# Tuning a minibinder against an oxidoreductase C-terminal domain

The target is an oxidoreductase C-terminal domain-containing protein from Actinomycetes.

Target sequence: MSSPPARGPANWSYWYDSRIQFVGVPQADEIRVVWGSVDEHRFVALYRQGDRVTGALAVNGQREIMKYRMQIGRRTSWEEALEFAAKRNAAAPASA

Starting binder sequence: DSAKKLIIKKILKFIKKLGEQSGDNFDVNLKLHPDDDKPGYYEVKATLEDDDDEVEFEFEIKA

Folding the sequences together gives this model.
């Protein structure tokens, strides 16, 4: 018996690829979506403490959040992280 | 979809609580599926990773 597909009926197709990821420290002075949109259920939001990016949340944005993981580990400045995000949006927008 | 936004808010609260208990940086990966047996409930499979370890557990949330 090979591995069967995910359990259940068509309801799985609506949610099967929904993935939520967080990296870093969840306390923040400000949280800002920098890629995608909440309404599309596909976004990355950055968490700010002081002048630094300290965390990131992704909804269906696994590849995108990995690009911020190194910045969080390096304690990149908030401004630098926003510049990185703006360049990403111009080169490869998060459209469906 | 307001139900998905509510679920995201509950997940954010859960992540915040985990961070308060740990105090360390870690990755949290969550996969959500509607519970066919309980309308309005979602099964959540959570994987917590740090550089050396991975812990997986499951729970439900109500939308």
């Amino acid at each position: 018996m090979s591995s069967p597909p995910a359990r259940g009926p068509a309801n799985w197709s609506y949610w099967y690829d929904s993935r939520i990821q967080f990296v870093g420290v969840p306390q923040a002075d400000e949280i800002r979506v920098v890629w995608g949109s909440v309404d599309e259920h596909r976004f990355v939001a950055l968490y700010r403490q002081g002048d630094r990016v300290t965390g990131a949340l992704a909804v269906n944005g696994q590849r995108e959040i990995m690009k911020y993981r190194m910045q969080i580990g390096r304690r990149t400045s908030w401004e630098e992280a926003l510049e990185f995000a703006a360049k990403r949006n111009a080169a490869a927008p998060a459209s469906a | 979809d307001s139900a998905k936004k509510l679920i995201i808010k509950k997940i954010l609260k859960f992540i915040k609580k985990l961070g308060e208990q740990s105090g360390d940086n870690f990755d949290v990966n969550l996969k959500l599926h509607p519970d066919d047996d309980k309308p309005g409930y979602y099964e959540v499979k959570a994987t917590l990773e740090d550089d050396d370890d991975e812990v997986e557990f499951e729970f439900e949330i109500k939308a």

All structures here are computer models, and every effect on binding is predicted from them rather than measured.

## 1. L12F + D27S + L30D

The starting binder is the first template, the design each variant is compared with. Its L12 rests on target L57, D27 forms a salt bridge with target R69, and L30 meets target I20 through both backbone and side chain. What happens when all three change?

Result: Computed binding goes down, and the variant has no reliable placement on the target. A charge beside hydrophobic target I20 is a plausible cause, but any of the mutations could contribute.

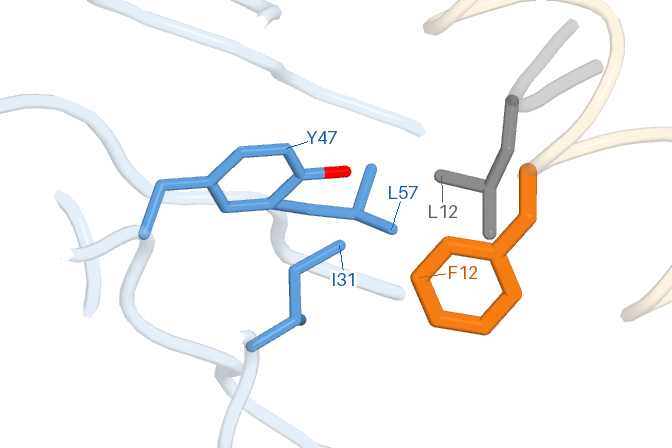
Binder L12F near target I31, Y47 and L57, with the old side chain gray, the new one orange and target residues blue. Only one of the repeated predictions is pictured each time, with dashes for its possible hydrogen bonds; the text follows the consensus of the predictions, so the two can differ.

## 2. E20W + D27E + E43I

Binder E20 grazes target Q27, D27 pairs with target R69, and E43 has no lasting partner. How do two hydrophobic replacements and a longer acid fare?

Result: The combination is predicted to be damaging, and the binding mode becomes uncertain. D27E preserves its charge, so suspicion leans toward the other two mutations, though neither is isolated.

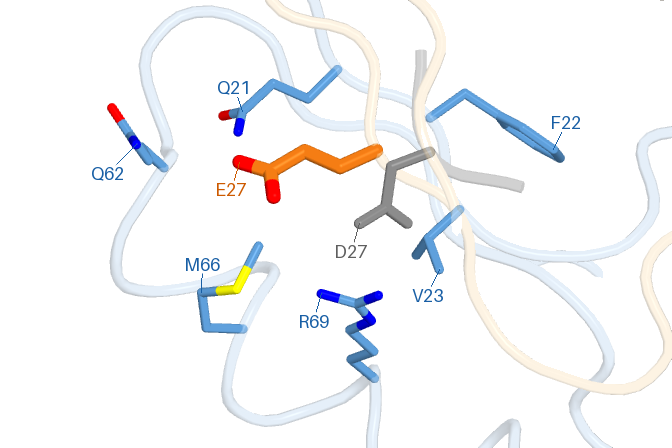
Binder D27E, overlaid on the template's pose, near target Q21, V23 and R69.

## 3. I15T

I15, on the binder's helix, lies against target F22. What does a smaller, polar threonine do here?

Result: Computed binding drops, and no dependable complex emerges. Threonine keeps the branched shape but probably offers the aromatic ring too little hydrophobic surface.

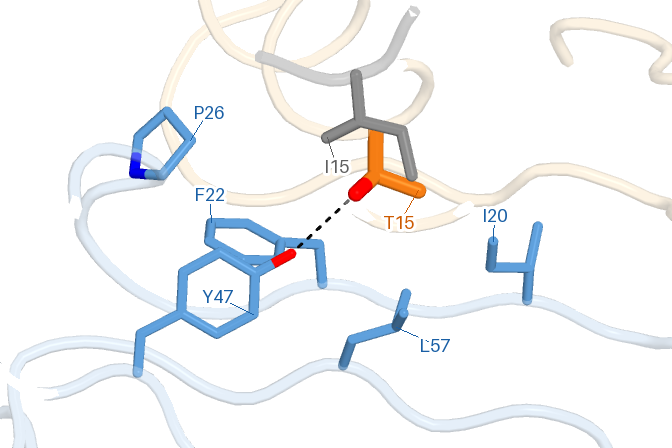
Binder I15T among target I20, F22, P26 and L57.

## 4. I15H

Histidine offers a ring in place of binder I15. How does that suit the contact with target F22?

Result: This mutation is also predicted to be damaging, with no settled pose. Two differently shaped polar residues both lose, suggesting that the site prefers a nonpolar side chain.

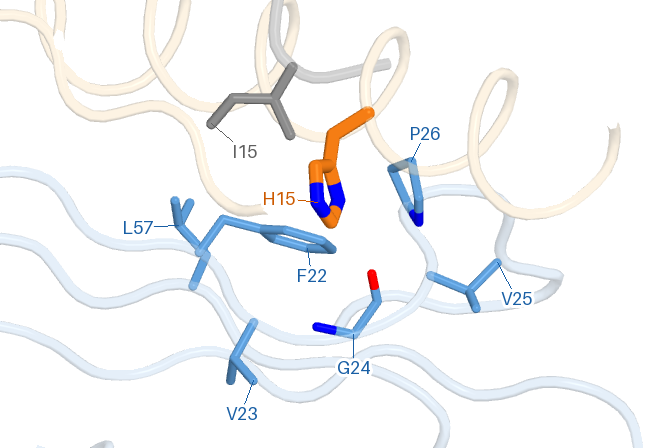
Binder I15H, overlaid on the template's pose, near target F22, P26 and L57.

## 5. P34T

P34, in the binder's first strand, makes no consistent contact with the target. Does a threonine there matter?

Result: Computed binding falls, and the binder's placement becomes unclear. The contacts do not explain this; proline's rigidity may help hold the local backbone shape.

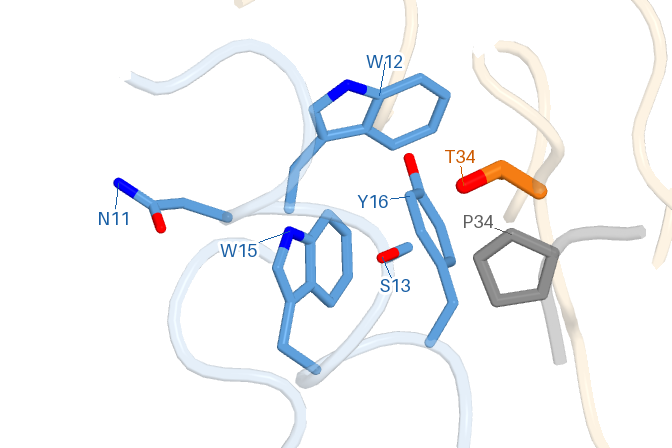
Binder P34T near target W12, W15 and Y16.

## 6. K4F

K4, early in the binder's helix, leans on target H41. What follows from exchanging its flexible, charged chain for an aromatic ring?

Result: K4F is predicted to be advantageous and enters the template. F4 keeps the contact with target H41 and adds V38 and V59, so the ring seems to cover a hydrophobic patch better than lysine. Elsewhere, binder N29 stops packing against target Q21.

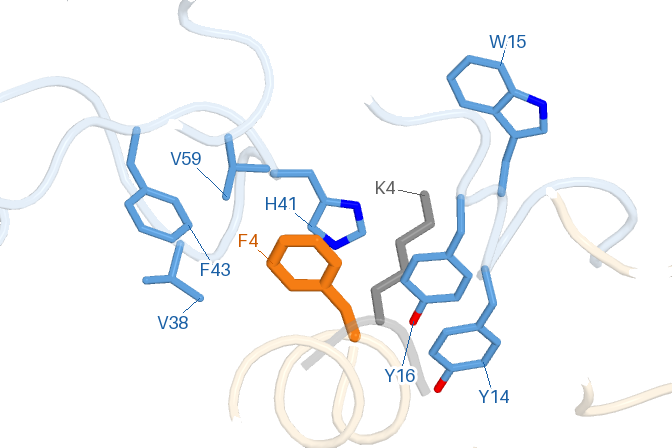
Binder K4F beside target V38, H41, F43 and V59.

## 7. K5N + F26E + K31Y

Binder K5 touches target V38, and binder K31 lies against the like-charged target R19. In a binder loop, F26 covers target F22 and P26 and makes a backbone hydrogen bond to G24. What is the net effect of replacing all three?

Result: Computed binding goes down. N5 and E26 only skim the target, and the bond to G24 disappears. Y31 stays against target R19, while binder N29 moves its hydrogen bond from target Q21 to R19. The lost packing probably outweighs any relief from charge repulsion.

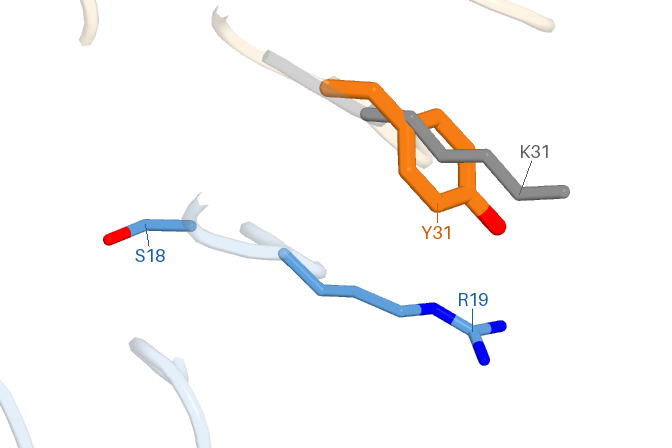
Binder K31Y beside target S18 and R19.

## 8. A3M

A3, on the binder's helix, has no regular target partner. What does a long methionine side chain change?

Result: Computed binding falls sharply, leaving no trustworthy pose. No lost contact at this position accounts for it, so the cause remains open.

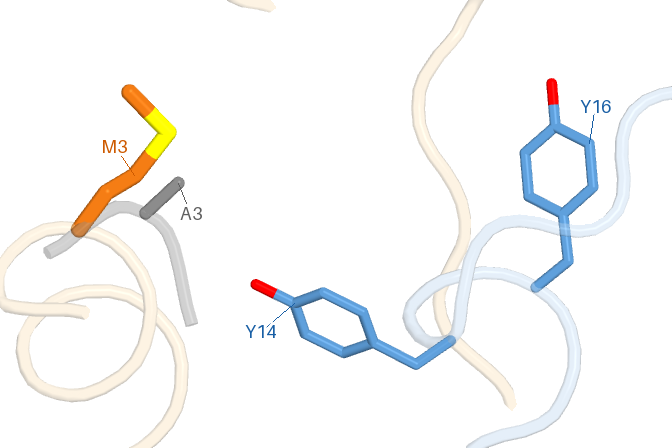
Binder A3M near target Y14 and Y16.

## 9. D27P

Binder D27 sits against target V23 and forms the salt bridge with R69. How does proline behave at this point in the first strand?

Result: It is predicted to be severely damaging, and the binder cannot be placed reliably. Proline removes the negative charge and restricts the backbone, which may disturb both the salt bridge and the neighboring strand pairing.

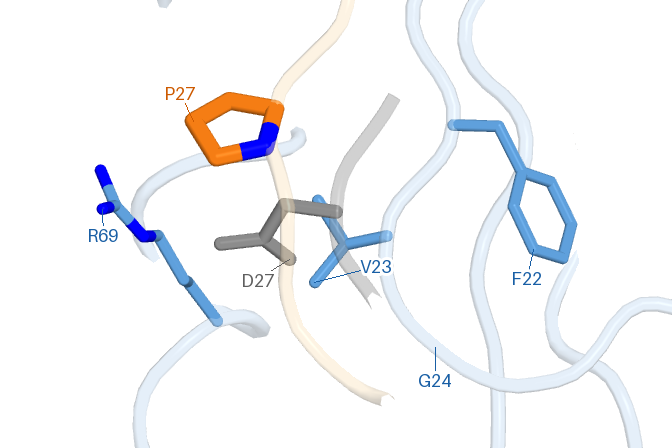
Binder D27P near target F22, V23, G24 and R69.

## 10. L30F

Binder L30 hydrogen-bonds to the backbone of target I20 and touches its side chain. What happens with a larger, aromatic residue?

Result: Computed binding goes up a great deal, and L30F is carried forward. F30 keeps both interactions with target I20. Binder I7 now reaches target W15, while binder N29 loses its hydrogen bond to target Q21. These shifts hardly explain so large a gain; the ring may fill the space around I20 more completely.

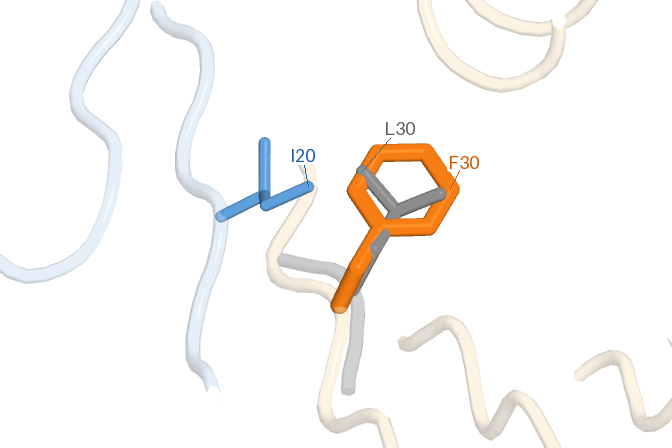
Binder L30F against target I20.

## 11. D27E + L32V + Y42F

Binder D27 pairs with target R69, and L32 touches target I20 while bonding to the backbone of target S18. Y42, on the binder's second strand, rests on target W15. What do three conservative mutations add up to?

Result: Together they are predicted to be advantageous, and all three join the template. E27 keeps the salt bridge and packs against target V23, V32 keeps its backbone bond but leaves target I20, and F42 shifts to target Y16.

Elsewhere, binder N29 regains its hydrogen bond to target Q21, binder I7 and V28 lose packing on target W15 and F22 respectively, and binder D1 approaches the like-charged target D39. Glutamate's longer reach may help, but no single mutation can take the credit.

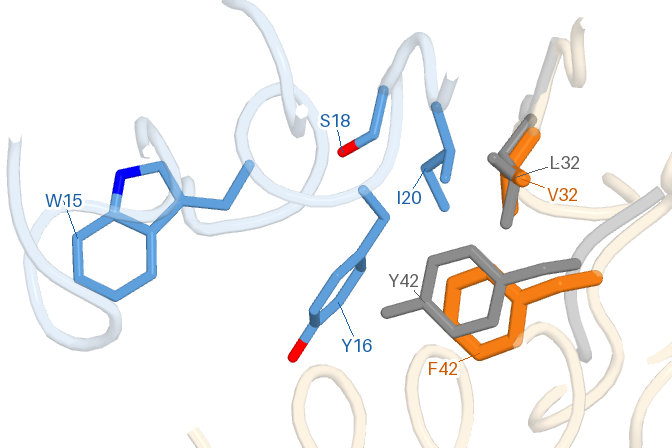
Binder L32V and Y42F near target W15, Y16, S18 and I20.

## 12. L12I + F26R + N29D

Binder L12 touches target L57, F26 covers target F22 and P26, and N29 hydrogen-bonds to target Q21. How do a leucine isomer and two new charges fare?

Result: Computed binding drops steeply. I12 still meets target L57, D29 forms a salt bridge with target R19, and binder F4, I7 and V32 reach target W15. However, R26 loses the ring's packing and the backbone bond to target G24, which binder N25 also leaves. As in variant 7, removing F26 is the likeliest cause, though it is not isolated.

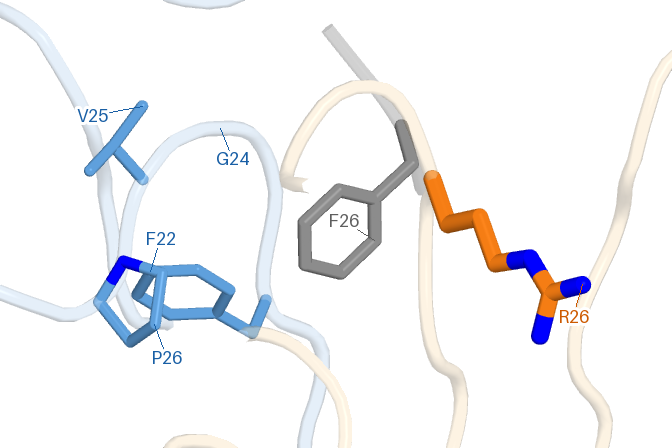
Binder F26R near target F22, G24, V25 and P26.

## 13. E20I

E20, on the binder's helix, only brushes target Q27. What comes of making it isoleucine?

Result: The mutation is predicted to be highly damaging, with no well-defined complex. So faint a contact cannot explain that. Since variant 2 also makes this position hydrophobic, glutamate may matter to the binder's own helix or surface.

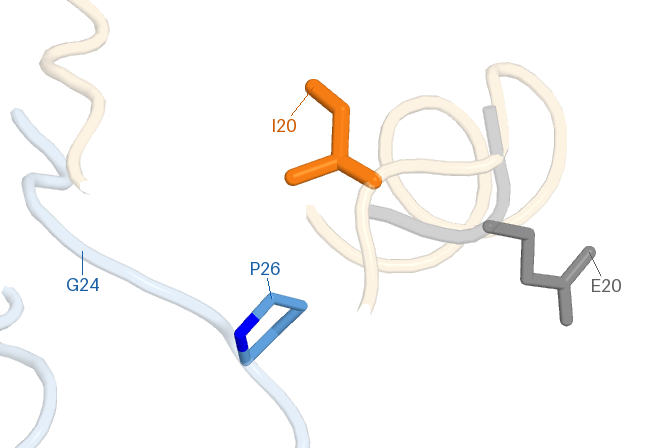
Binder E20I, overlaid on the template's pose, near target G24 and P26.

## 14. H33R

Binder H33 lies at the fringe of target Y16 and D17. What does a positive charge do near that aspartate?

Result: H33R is predicted to be tolerated, and the template stays as it is. R33 rests on target D17, and binder P34 and F42 reach target W15. No salt bridge appears, and these contacts may be too peripheral to matter.

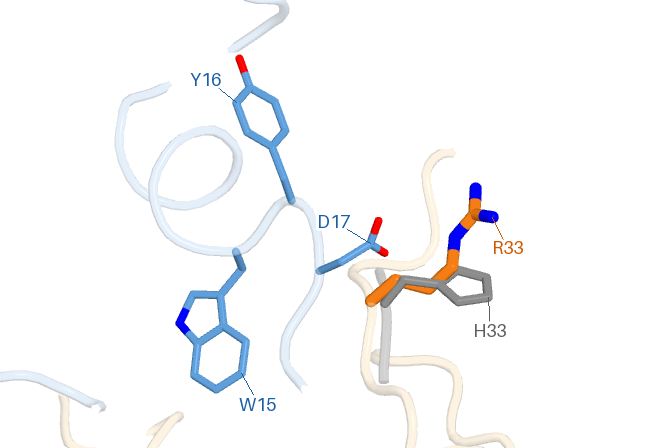
Binder H33R beside target W15, Y16 and D17.

## 15. A3I + S22Y + D24G

Binder A3 now grazes target Y16. In the binder's loop, S22 has no stable partner and D24 skims target G24 and V25. How does the design respond to changing all three?

Result: Computed binding is essentially unchanged, so the template is kept. None of the new residues makes a firm contact, though binder F4 and F42 meet target W15. Despite the A3M outcome, position 3 can evidently take a larger residue in this setting.

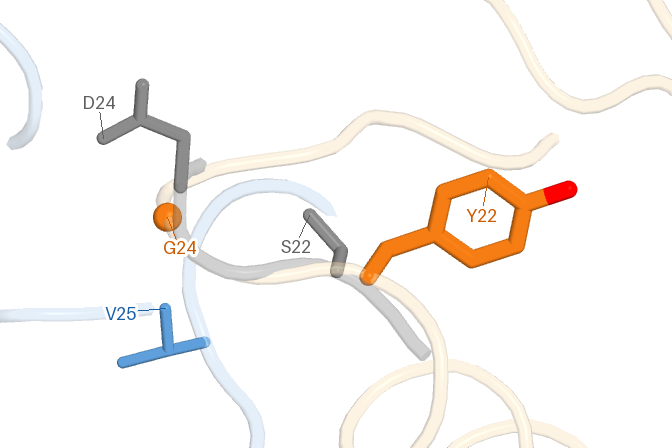
Binder D24G and S22Y near target V25.

## 16. K13R

K13, on the binder's helix, has no persistent target contact. Does the type of positive side chain count?

Result: The swap is predicted to be tolerated but is not adopted. Binder F4 and F42 pick up target W15, while R13 stays out of the interface, which probably explains the small effect.

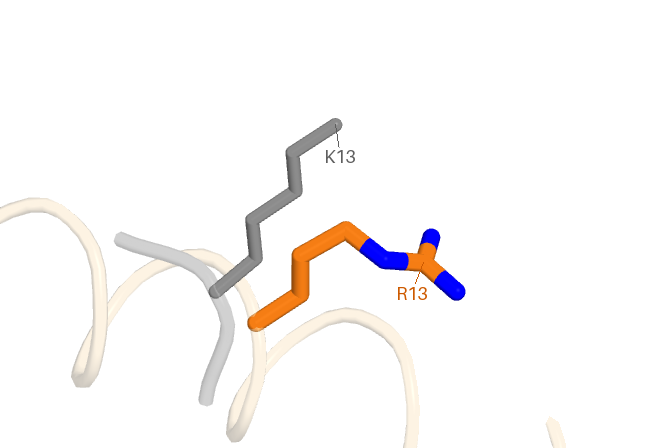
Binder K13R, with no target residue close enough to be drawn.

## 17. H33F

Binder H33 makes only glancing contact with target Y16 and D17. What about a nonpolar ring in its place?

Result: Computed binding holds level, and the template keeps histidine. F33 finds no steady partner, and binder D1 no longer sits close to target D39. Along with H33R, this suggests that side chain 33 contributes little.

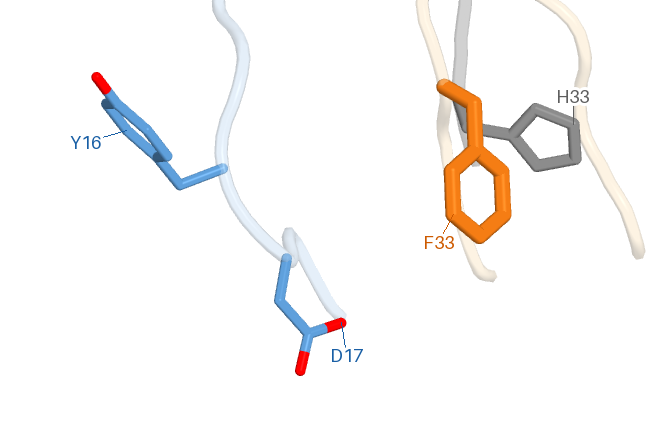
Binder H33F near target Y16 and D17.

## 18. I11Q

From the binder's helix, I11 presses on target I20. How does glutamine perform in that role?

Result: Computed binding goes far down. Q11 still touches target I20, but binder F4 loses target F43. A polar amide is probably costly to bury against isoleucine, so a contact can persist while its chemistry worsens.

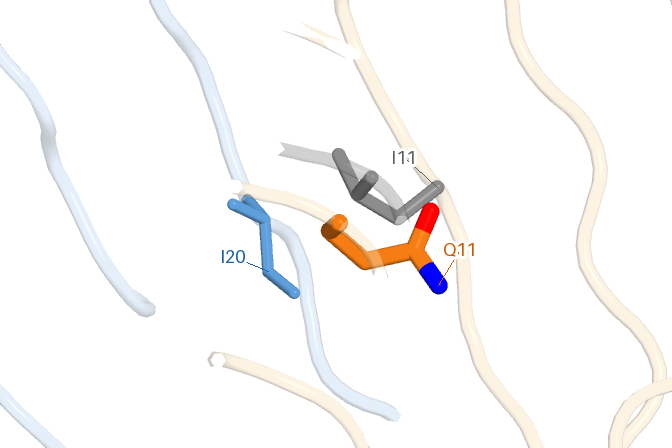
Binder I11Q against target I20.

## 19. N25E

N25, in the binder's loop, rests on target G24. What does a longer, acidic side chain bring?

Result: N25E is predicted to be tolerated, leaving the template unchanged. E25 touches target G24 and V25, and binder F4, I7 and V32 meet target W15. Added contacts with W15 recur in neutral and losing variants, so alone they seem a poor guide.

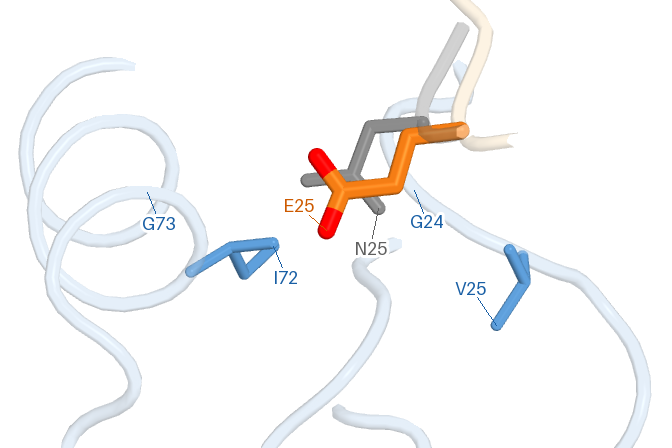
Binder N25E near target G24, V25, I72 and G73.

## The resulting design

The best design carries K4F + D27E + L30F + L32V + Y42F. Its computed binding is far above that of the start, and its interface is modelled with confidence.

Final binder sequence: DSAFKLIIKKILKFIKKLGEQSGDNFEVNFKVHPDDDKPGYFEVKATLEDDDDEVEFEFEIKA

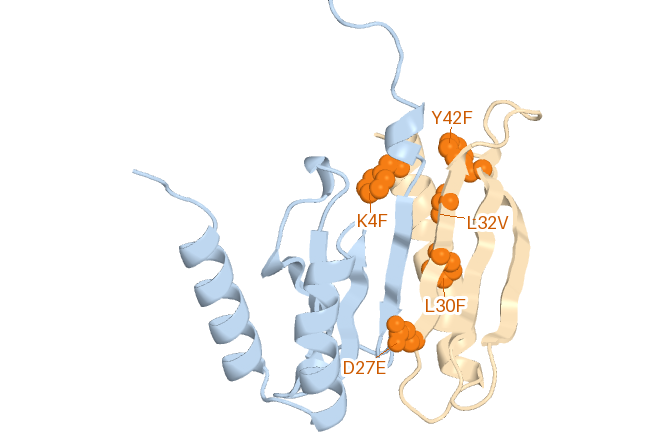
The whole final complex, with the target pale blue, the binder pale orange and side chains that differ from the start as orange spheres.

## What this target wants from a binder

The predictions favor a binder that pairs with a target strand and covers the adjoining hydrophobic surface with a helix. Binder F26, V28, F30 and V32 form backbone hydrogen bonds to target G24, F22, I20 and S18, respectively. Nonpolar helix residues I8, I11, L12 and I15 together cover target I20, F22, P26, L57 and V59.

Phenylalanine is favored at binder position 30, against target I20, and at position 4, against target H41, F43 and V59; single mutations support both. Evidence from combined mutations also favors keeping F26 over target F22 and P26, and adopting E27, V32 and F42 as a set, with the acid facing target R69.

The predictions argue against polar residues at binder positions 11 and 15, proline at 27 and, less directly, charges at 26 and 30. Positions 13, 25 and 33 accept the replacements tried. Yet sparse contact does not make a position safe to change: A3M, E20I and P34T all lower computed binding.